The binder in this post covers a patch of strands and loops on an archaeal DUF371 domain-containing protein.

Target: MEITIVGTGHKNINATHKTTLEITKEPYLTPTGDCIVGINIDKSMVDFSEEIREKIRSSDKIIVEIIVGDLKETIVGKGHKDLILNHPTDIVIRKSNFICPRTLIINADKSANDLNREIVERLKKGENLIFKIIIL

Starting nanobody: QVQLVESGGGLVQPGGRLRLSCAASGFTSPIEGTQWYRQSPGTERELVAAIENAGGYTDYGDSVKGRFTISRDNAKTTVYLEMNSLKPEDTATYYCSAVEGIEQYWGRGTQVTVSS

In silico complex, binder last:
């Protein structure tokens, strides 16, 4: 099962946060938003079906692919039974176990700081981002 | 050894208010965030509120939004849950939880009973 979300880059993307990575429907990004790697996303977790939510909650392995042009970053994490998965604007990947309504996956192997810097430079130029969620 | 100690629970009438406290100690690394969960007998536990250490971002479960407020002491050792407009369905054991990296720690809980 696969979900595809499309967003855009922004000149203020720094992608330096050591424990999280975020995409958002919000059209704004200030320099202090160091976890955000995509804005203006076309859908958020509020748009998931309940079938998708249950599949995420029960999965030991969830793959997130971040695609910018011909470059790809792969992030692996897992779901948890307590995930809410209905936030209207924000989607957050966490290296930690921290769960809140913004959390998509926990125990991820990468955060914003771990992204290939070439991907980050292209996002800073405003290139589009494809965010794929692959549930096995 | 990490410890989380909840306090402030009790018996209160419908429409009343309570303030729960979660005192944290024994952590060797920064806490990612703190949550309040609740559970009634025979039900699954429910996330009530969460506060992230980075940026202080707060969020709430739908059933308590607008009535409950999570906050953190400037000393950063205590997290609070202000509960207003309490209803009988808020009756539960309330648990503080904190996350340090990939480790999640739980307090023993404090009972809140909303009854006339």
């Amino acid at each position: 099962m696969e979900i595809t979300i499309v967003g855009t880059g922004h000149k203020n993307i720094n992608a330096t946060h050591k424990t999280t990575l975020e995409i958002t429907k919000e059209p704004y990004l200030t320099p202090t938003g160091d976890c955000i790697v995509g804005i203006n996303i076309d859908k958020s977790m509020v748009d998931f079906s309940e079938e998708i939510r249950e599949k995420i909650r029960s999965s030991d392995k969830i793959i997130v692919e971040i695609i910018v042009g011909d470059l790809k970053e792969t992030i692996v994490g897992k779901g948890h039974k307590d995930l809410i998965l209905n936030h209207p604007t924000d989607i957050v990947i966490r290296k930690s176990n921290f769960i809140c309504p913004r959390t998509l996956i926990i125990n991820a192997d990468k955060s914003a700081n771990d992204l290939n810097r070439e991907i980050v430079e292209r996002l800073k130029k405003g290139e589009n981002l494809i965010f794929k969620i692959i549930i096995l | 050894q990490v410890q989380l100690v909840e306090s402030g629970g009790g018996l209160v009438q419908p429409g009343g208010r309570l303030r729960l406290s979660c005192a944290a100690s024994g952590f060797t690394s920064p806490i990612e965030g703190t949550q309040w969960y609740r559970q009634s007998p025979g039900t699954e536990r429910e996330l009530v509120a969460a506060i992230e250490n980075a940026g202080g971002y707060t969020d709430y479960g739908d059933s308590v939004k607008g009535r409950f407020t999570i906050s953190r002491d400037n000393a950063k050792t205590t997290v609070y849950l202000e509960m207003n407009s309490l209803k009988p369905e808020d009756t539960a054991t309330y648990y503080c939880s904190a996350v340090e990296g990939i480790e999640q720690y739980w307090g023993r809980g404090t009972q809140v009973t909303v009854s006339s």

Numbering runs sequentially along each chain, not by an antibody scheme. At the outset, the nanobody sits over the target's Asn97, Phe98, Ile99, Cys100 and Pro101, with salt bridges to nearby Asp82, Arg94 and Arg102. All structures and binding effects here are computed, not measured in a lab.

Every change is to the binder, and each variant is compared with the reference, the best design so far.

## Variant 1: CDR2 and CDR3

Q: Gly55 has no steady contact, Ile102's backbone hydrogen-bonds to target Asn97, and Gln104 grazes that residue. Does the G55Y, I102D, Q104E variant bind less well than the reference?

A: Yes, less well, the prediction says. No reliable pose emerges, so contacts cannot identify the cause.

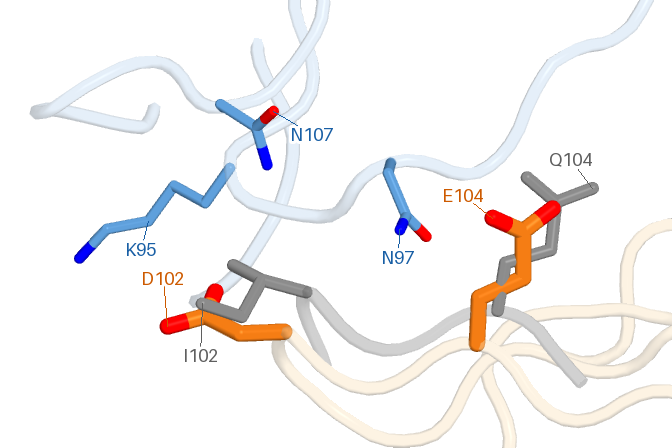
I102D and Q104E near target Lys95, Asn97 and Asn107, with old side chains gray, new ones orange and target residues blue. Dashes in these pictures mark polar contacts in a single prediction; the discussion ignores those that don't recur across predictions.

## Variant 2: All three loops

Q: Gly33 brushes target Phe98, Ala50 rests on target Cys100, and Ile102 bonds to target Asn97. What is the impact of G33A, A50P and I102V?

A: Predicted binding strength decreases. The pose is uncertain, and no single change can be blamed.

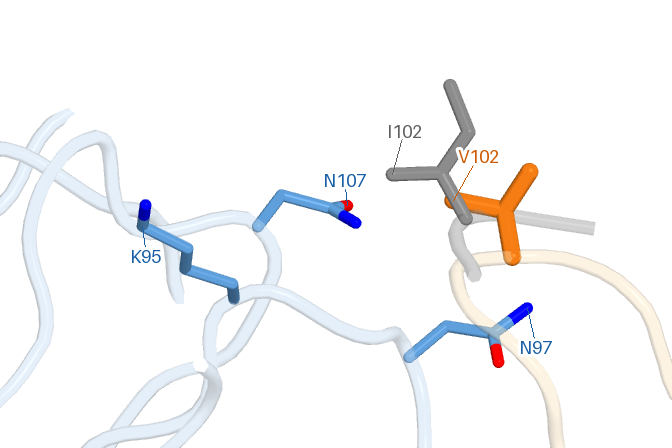
I102V near target Lys95, Asn97 and Asn107.

## Variant 3: Position 33

Q: G33S alone adds a small side chain in CDR1, beside target Phe98. Does it enhance affinity?

A: No, predicted affinity is diminished, with no dependable pose. The site may lack room, or the loop may need glycine's backbone freedom.

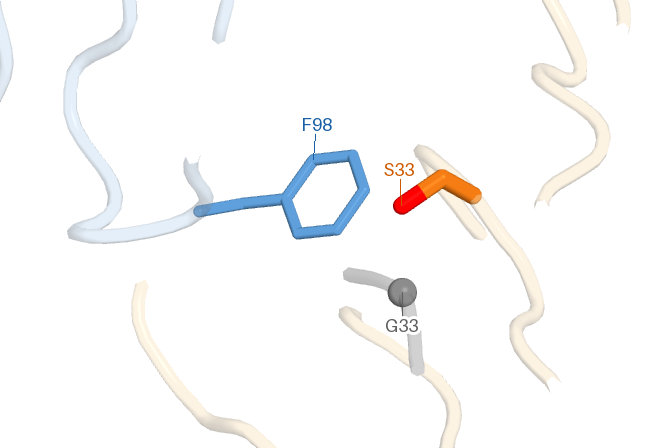
G33S beside target Phe98.

## Variant 4: CDR1 and CDR3

Q: Glu32 lies against target Phe98, Val99 against target Asn97 and Phe98, and Ile102 bonds to that Asn97. Do E32R, V99F and I102D improve binding, or are they a liability?

A: They are a large predicted liability. Charge and bulk change together, and without a trustworthy pose the cause stays open.

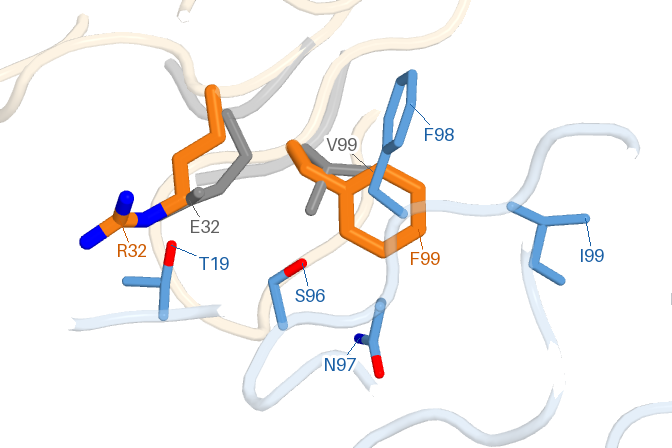
E32R and V99F, laid onto the reference pose, with target Thr19 and Ser96 to Ile99.

## Variant 5: Position 35

Q: Gln35 contacts target Phe98 and hydrogen-bonds to the backbone of target Ile99. Should I expect Q35V to boost binding?

A: No, expect about the same. Valine loses the bond but still meets Phe98, suggesting that packing matters more here. The reference keeps glutamine.

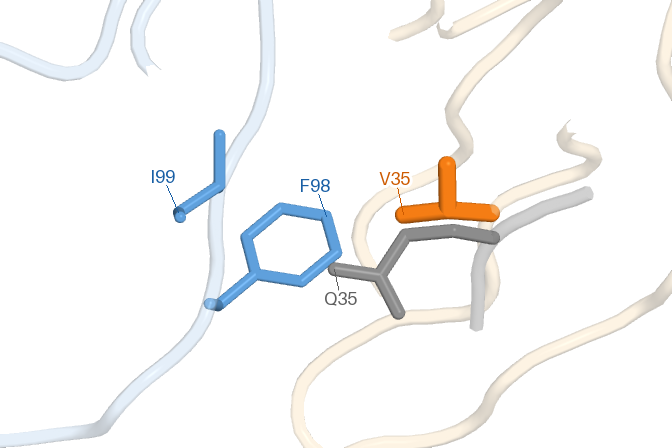
Q35V with target Phe98 and Ile99.

## Variant 6: Positions 51 and 101

Q: Ile51 skims target Phe98, and Gly101 skims target Ser96 and Asn97. Would you expect I51M and G101L to help engage the target?

A: Yes, they should help, and both enter the reference. Met51 stays peripheral, while Leu101 settles against target Lys95 and Ser96 and forms a backbone-to-backbone hydrogen bond with Asn97. That hints at leucine as the contributor, though this variant cannot separate the two.

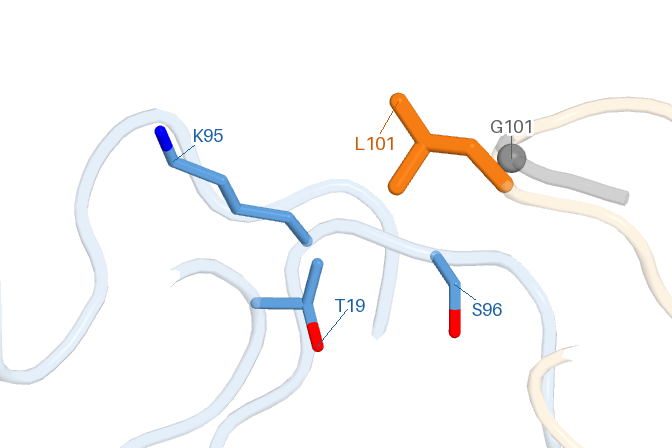
G101L with target Thr19, Lys95 and Ser96.

## Variant 7: Positions 33, 35 and 59

Q: Gly33 and Gln35 adjoin target Phe98, while Asp59 now hydrogen-bonds to target His87 and rests on target Pro101. Does the G33F, Q35V, D59Y variant bind less well?

A: Yes, far less well in the model, with no settled pose. Q35V was neutral earlier, so suspicion falls on the two aromatic rings.

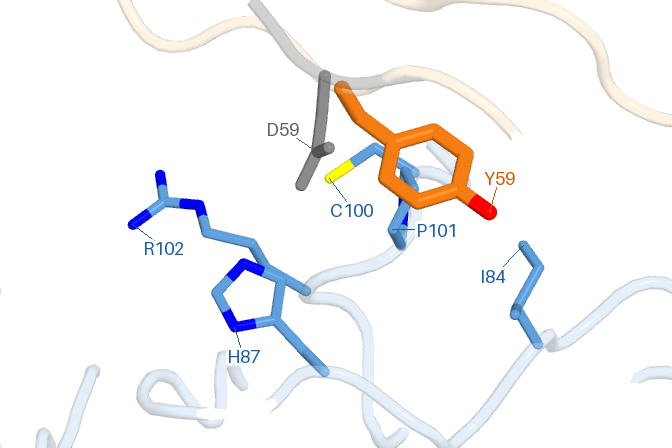
D59Y, laid onto the reference pose, with target Ile84, His87 and Cys100 to Arg102.

## Variant 8: Position 55

Q: Gly55, in CDR2, makes no lasting target contact. How does G55K affect binding strength?

A: Predicted strength decreases. Lysine forms salt bridges with target Glu22 and Asp90, close to the like-charged target Arg102. But the pose shifts, costing binder Gln35 its hydrogen bond and binder Leu47 its contact with target Ile84. The bridges may not repay that rearrangement.

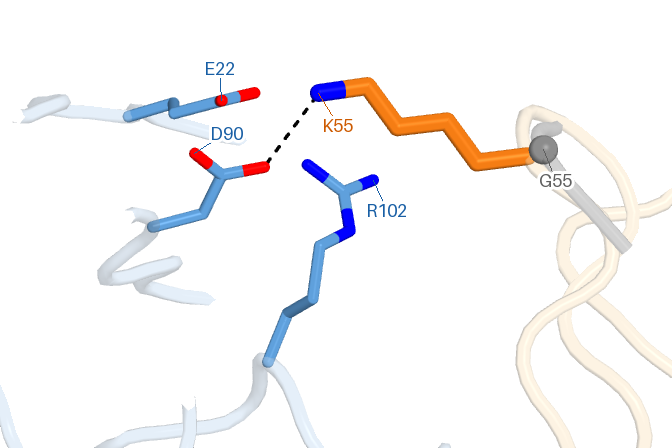
G55K with target Glu22, Asp90 and Arg102, the old binder laid onto the new pose.

## Variant 9: Positions 54 and 99

Q: Ala54 grazes target His17, and Val99 sits against target Asn97 and Phe98. Do A54Q and V99F enhance affinity?

A: No, computed affinity is greatly diminished. Gln54 makes only glancing contacts. Phe99 extends to target Ser96, while binder Leu47 loses target Ile84 and Cys100. The ring may be disturbing the wider fit.

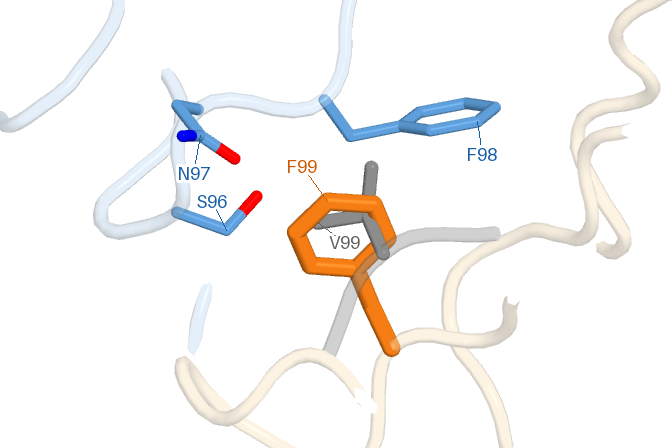
V99F with target Ser96, Asn97 and Phe98.

## Variant 10: Positions 51 and 99

Q: Met51 brushes target Phe98, and Val99 contacts both it and target Asn97. Are M51I and V99F an improvement or a liability?

A: A large liability, as modelled. Ile51 remains marginal, and Phe99 again reaches target Ser96 as binder Leu47 leaves target Ile84. The repeated pattern implicates phenylalanine, although it is never tested alone.

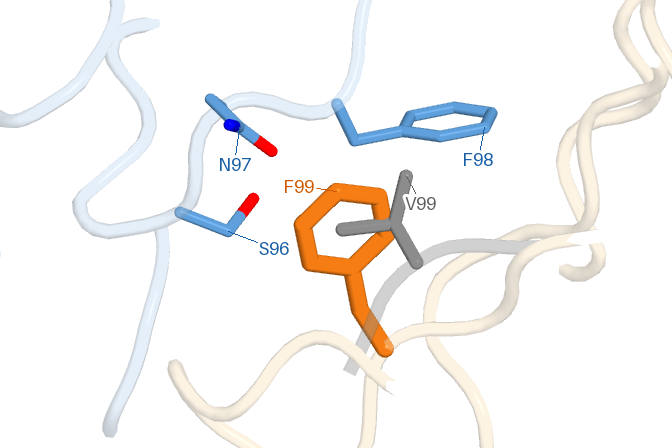
V99F beside target Ser96, Asn97 and Phe98.

## Variant 11: Positions 32 and 59

Q: Glu32 now hydrogen-bonds to target Thr19 and lies against target Ser96; Asp59 contacts target His87 and Pro101. Should I expect E32T and D59L to boost binding?

A: No, expect a steep decline. In a shifted pose, Thr32 meets target Phe98 and Leu59 meets target Ile84, Ile99 and Cys100. The nonpolar packing apparently cannot replace the two acids' polar contacts.

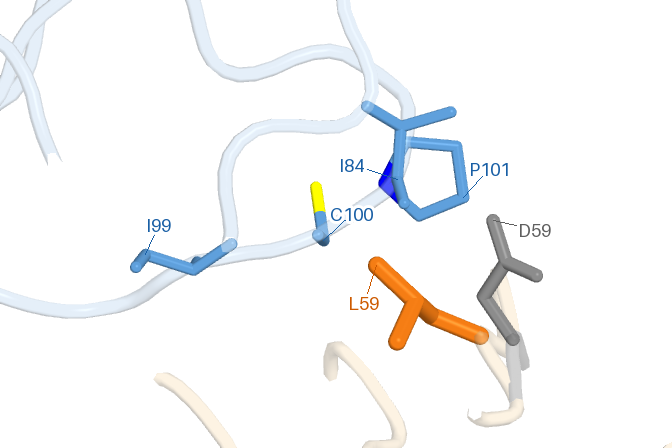
D59L with target Ile84 and Ile99 to Pro101, the old binder laid onto the new pose.

## Variant 12: Positions 33 and 34

Q: Gly33 and Thr34 both lightly touch target Phe98. Would you expect G33Y and T34I to help?

A: No, they should hinder engagement severely. The model finds no convincing pose, consistent with the earlier replacements of Gly33, though T34I may contribute.

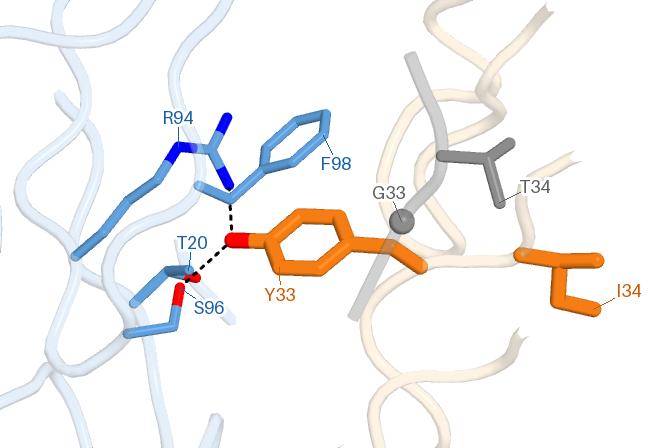
G33Y and T34I with target Thr20, Arg94, Ser96 and Phe98.

## Variant 13: Positions 59 and 99

Q: Asp59 contacts target His87 and Pro101, and Val99 contacts target Asn97 and Phe98. Does the D59A, V99H variant bind less well?

A: Yes, it is predicted to. His99 gains a hydrogen bond to target Asn97, and Ala59 rests on target Ile84 and Pro101, but the His87 bond disappears and the pose moves. Either the ring or the missing acid could be responsible.

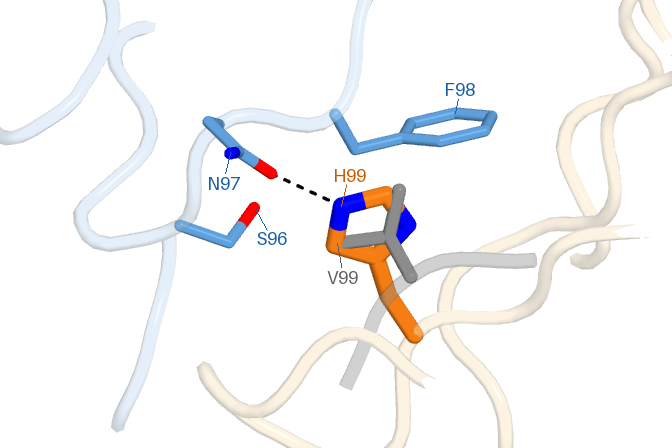
V99H with target Ser96, Asn97 and Phe98.

## Variant 14: Position 57

Q: Tyr57, in CDR2, leans on target Arg102. What does Y57R do to binding strength?

A: Predicted strength increases, and Arg57 joins the reference. It still lies against Arg102, despite their like charges, and adds salt bridges to target Glu22 and Asp90. Binder Asp59 trades its His87 bond for a salt bridge with Arg102, which binder Glu52 gives up. Lys55 reached the same acids, but Arg57 does so without shifting the pose, which may explain the difference.

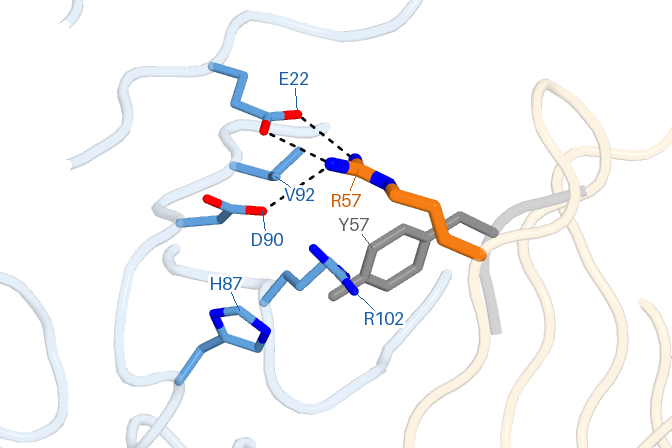
Y57R with target Glu22, His87, Asp90, Val92 and Arg102.

## Variant 15: Back to position 33

Q: Gly33 still skims target Phe98. Does G33E enhance affinity?

A: No, predicted affinity falls sharply and the pose becomes unreliable. As with serine, limited room or backbone strain is a plausible cause.

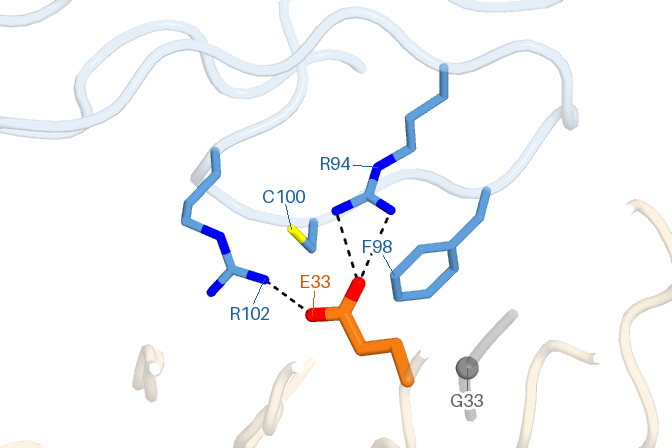
G33E with target Arg94, Phe98, Cys100 and Arg102.

## Variant 16: Positions 53, 102 and 103

Q: Asn53 and Glu103 have no steady contacts, and Ile102 now only grazes target Asn97. Do N53G, I102D and E103A improve binding, or are they a liability?

A: They improve predicted binding, and all three are carried forward. None holds a steady target contact, though binder Ala50 gains one with target Phe98. The contacts do not really explain the gain. I102D also appeared in two losing variants, a reminder that a group's result says little about each member.

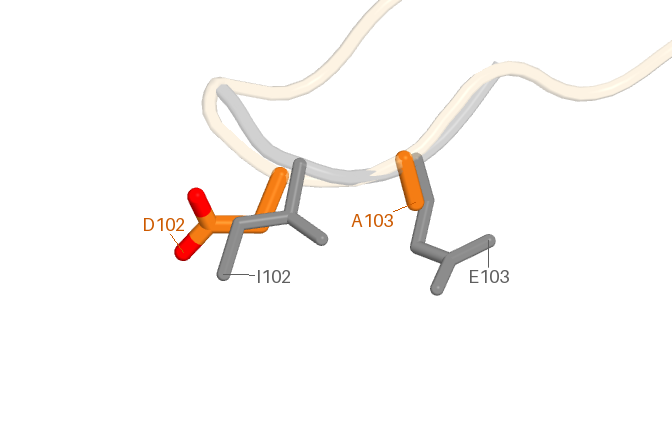
I102D and E103A, with no target residue close enough to draw.

## Variant 17: Three CDR2 positions

Q: Ala50 sits on target Phe98 and Cys100, Arg57 bridges target Glu22 and Asp90, and Thr58 brushes target Arg102. Should I expect A50T, R57Y and T58I to boost binding?

A: No, expect a large decline. Thr50 makes only faint contacts and Ile58 no steady ones. Tyr57 meets target His87, Cys100 and Arg102 but cannot form salt bridges, and binder Arg45 loses its bridge to target Asp82. Lost charge pairing and looser packing probably both count.

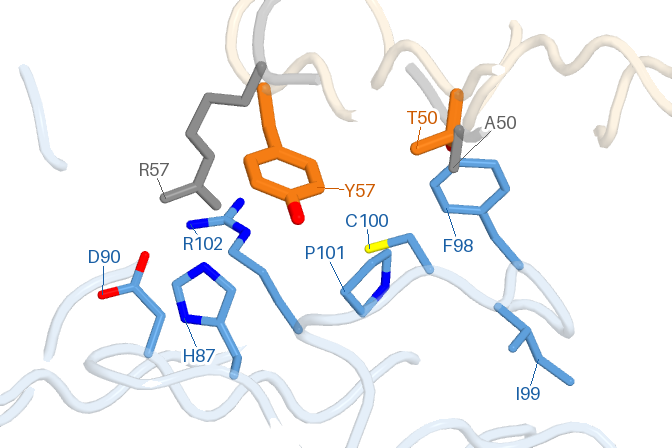
R57Y and A50T with target His87, Asp90 and Phe98 to Arg102.

## Variant 18: Position 101

Q: Leu101 nestles against target Thr19, Lys95 and Ser96. Would you expect L101Q to help?

A: No, it should hinder engagement greatly. Glutamine only skims target Ser96 and Asn97, and binder Ala50 loses target Phe98. Even polar residues offer carbon surfaces, which leucine seems to cover better.

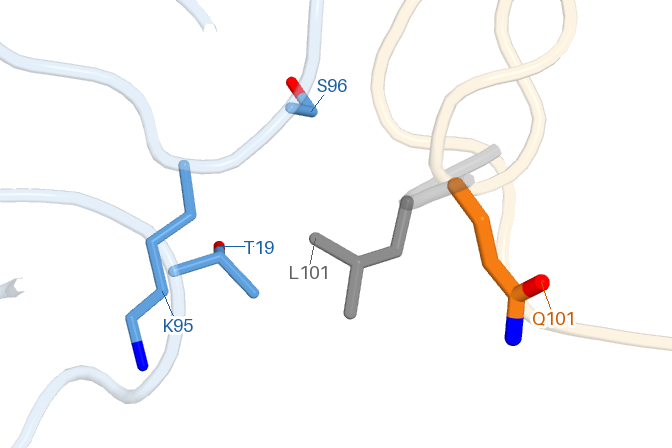
L101Q with target Thr19, Lys95 and Ser96.

## What this target wants

The best design is variant 16, carrying I51M, N53G, Y57R, G101L, I102D and E103A. It is predicted to bind far better than the start, with a confidently modelled interface.

Final sequence: QVQLVESGGGLVQPGGRLRLSCAASGFTSPIEGTQWYRQSPGTERELVAAMEGAGGRTDYGDSVKGRFTISRDNAKTTVYLEMNSLKPEDTATYYCSAVELDAQYWGRGTQVTVSS

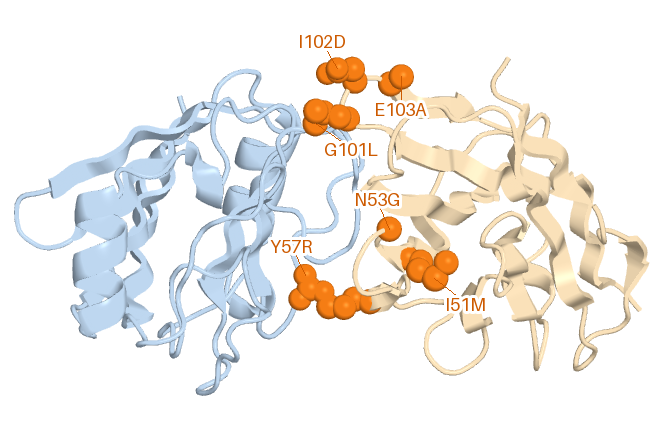
The final complex, target pale blue and binder pale orange, with side chains that differ from the start as orange spheres.

The predictions favor compact binder residues around target Phe98: glycine at 33, alanine at 50 and valine at 99, with glutamine or valine at 35. Beside this core, they favor leucine at 101 against target Thr19, Lys95 and Ser96, and arginine at 57 to reach target Glu22 and Asp90.

Other charged binder residues surround these contacts: Glu32 bonds to target Thr19, Arg45 pairs with target Asp82, Glu52 with target Arg94, and Asp59 with target Arg102. Their individual worth is untested, as is that of binder Leu47 against target Ile84.

The predictions argue against replacing Gly33, or placing glutamine at 101 or lysine at 55. Less directly, they discourage rings at 99 and removing the acids at 32 and 59. In these models, new contacts that come with a shifted pose do not pay off.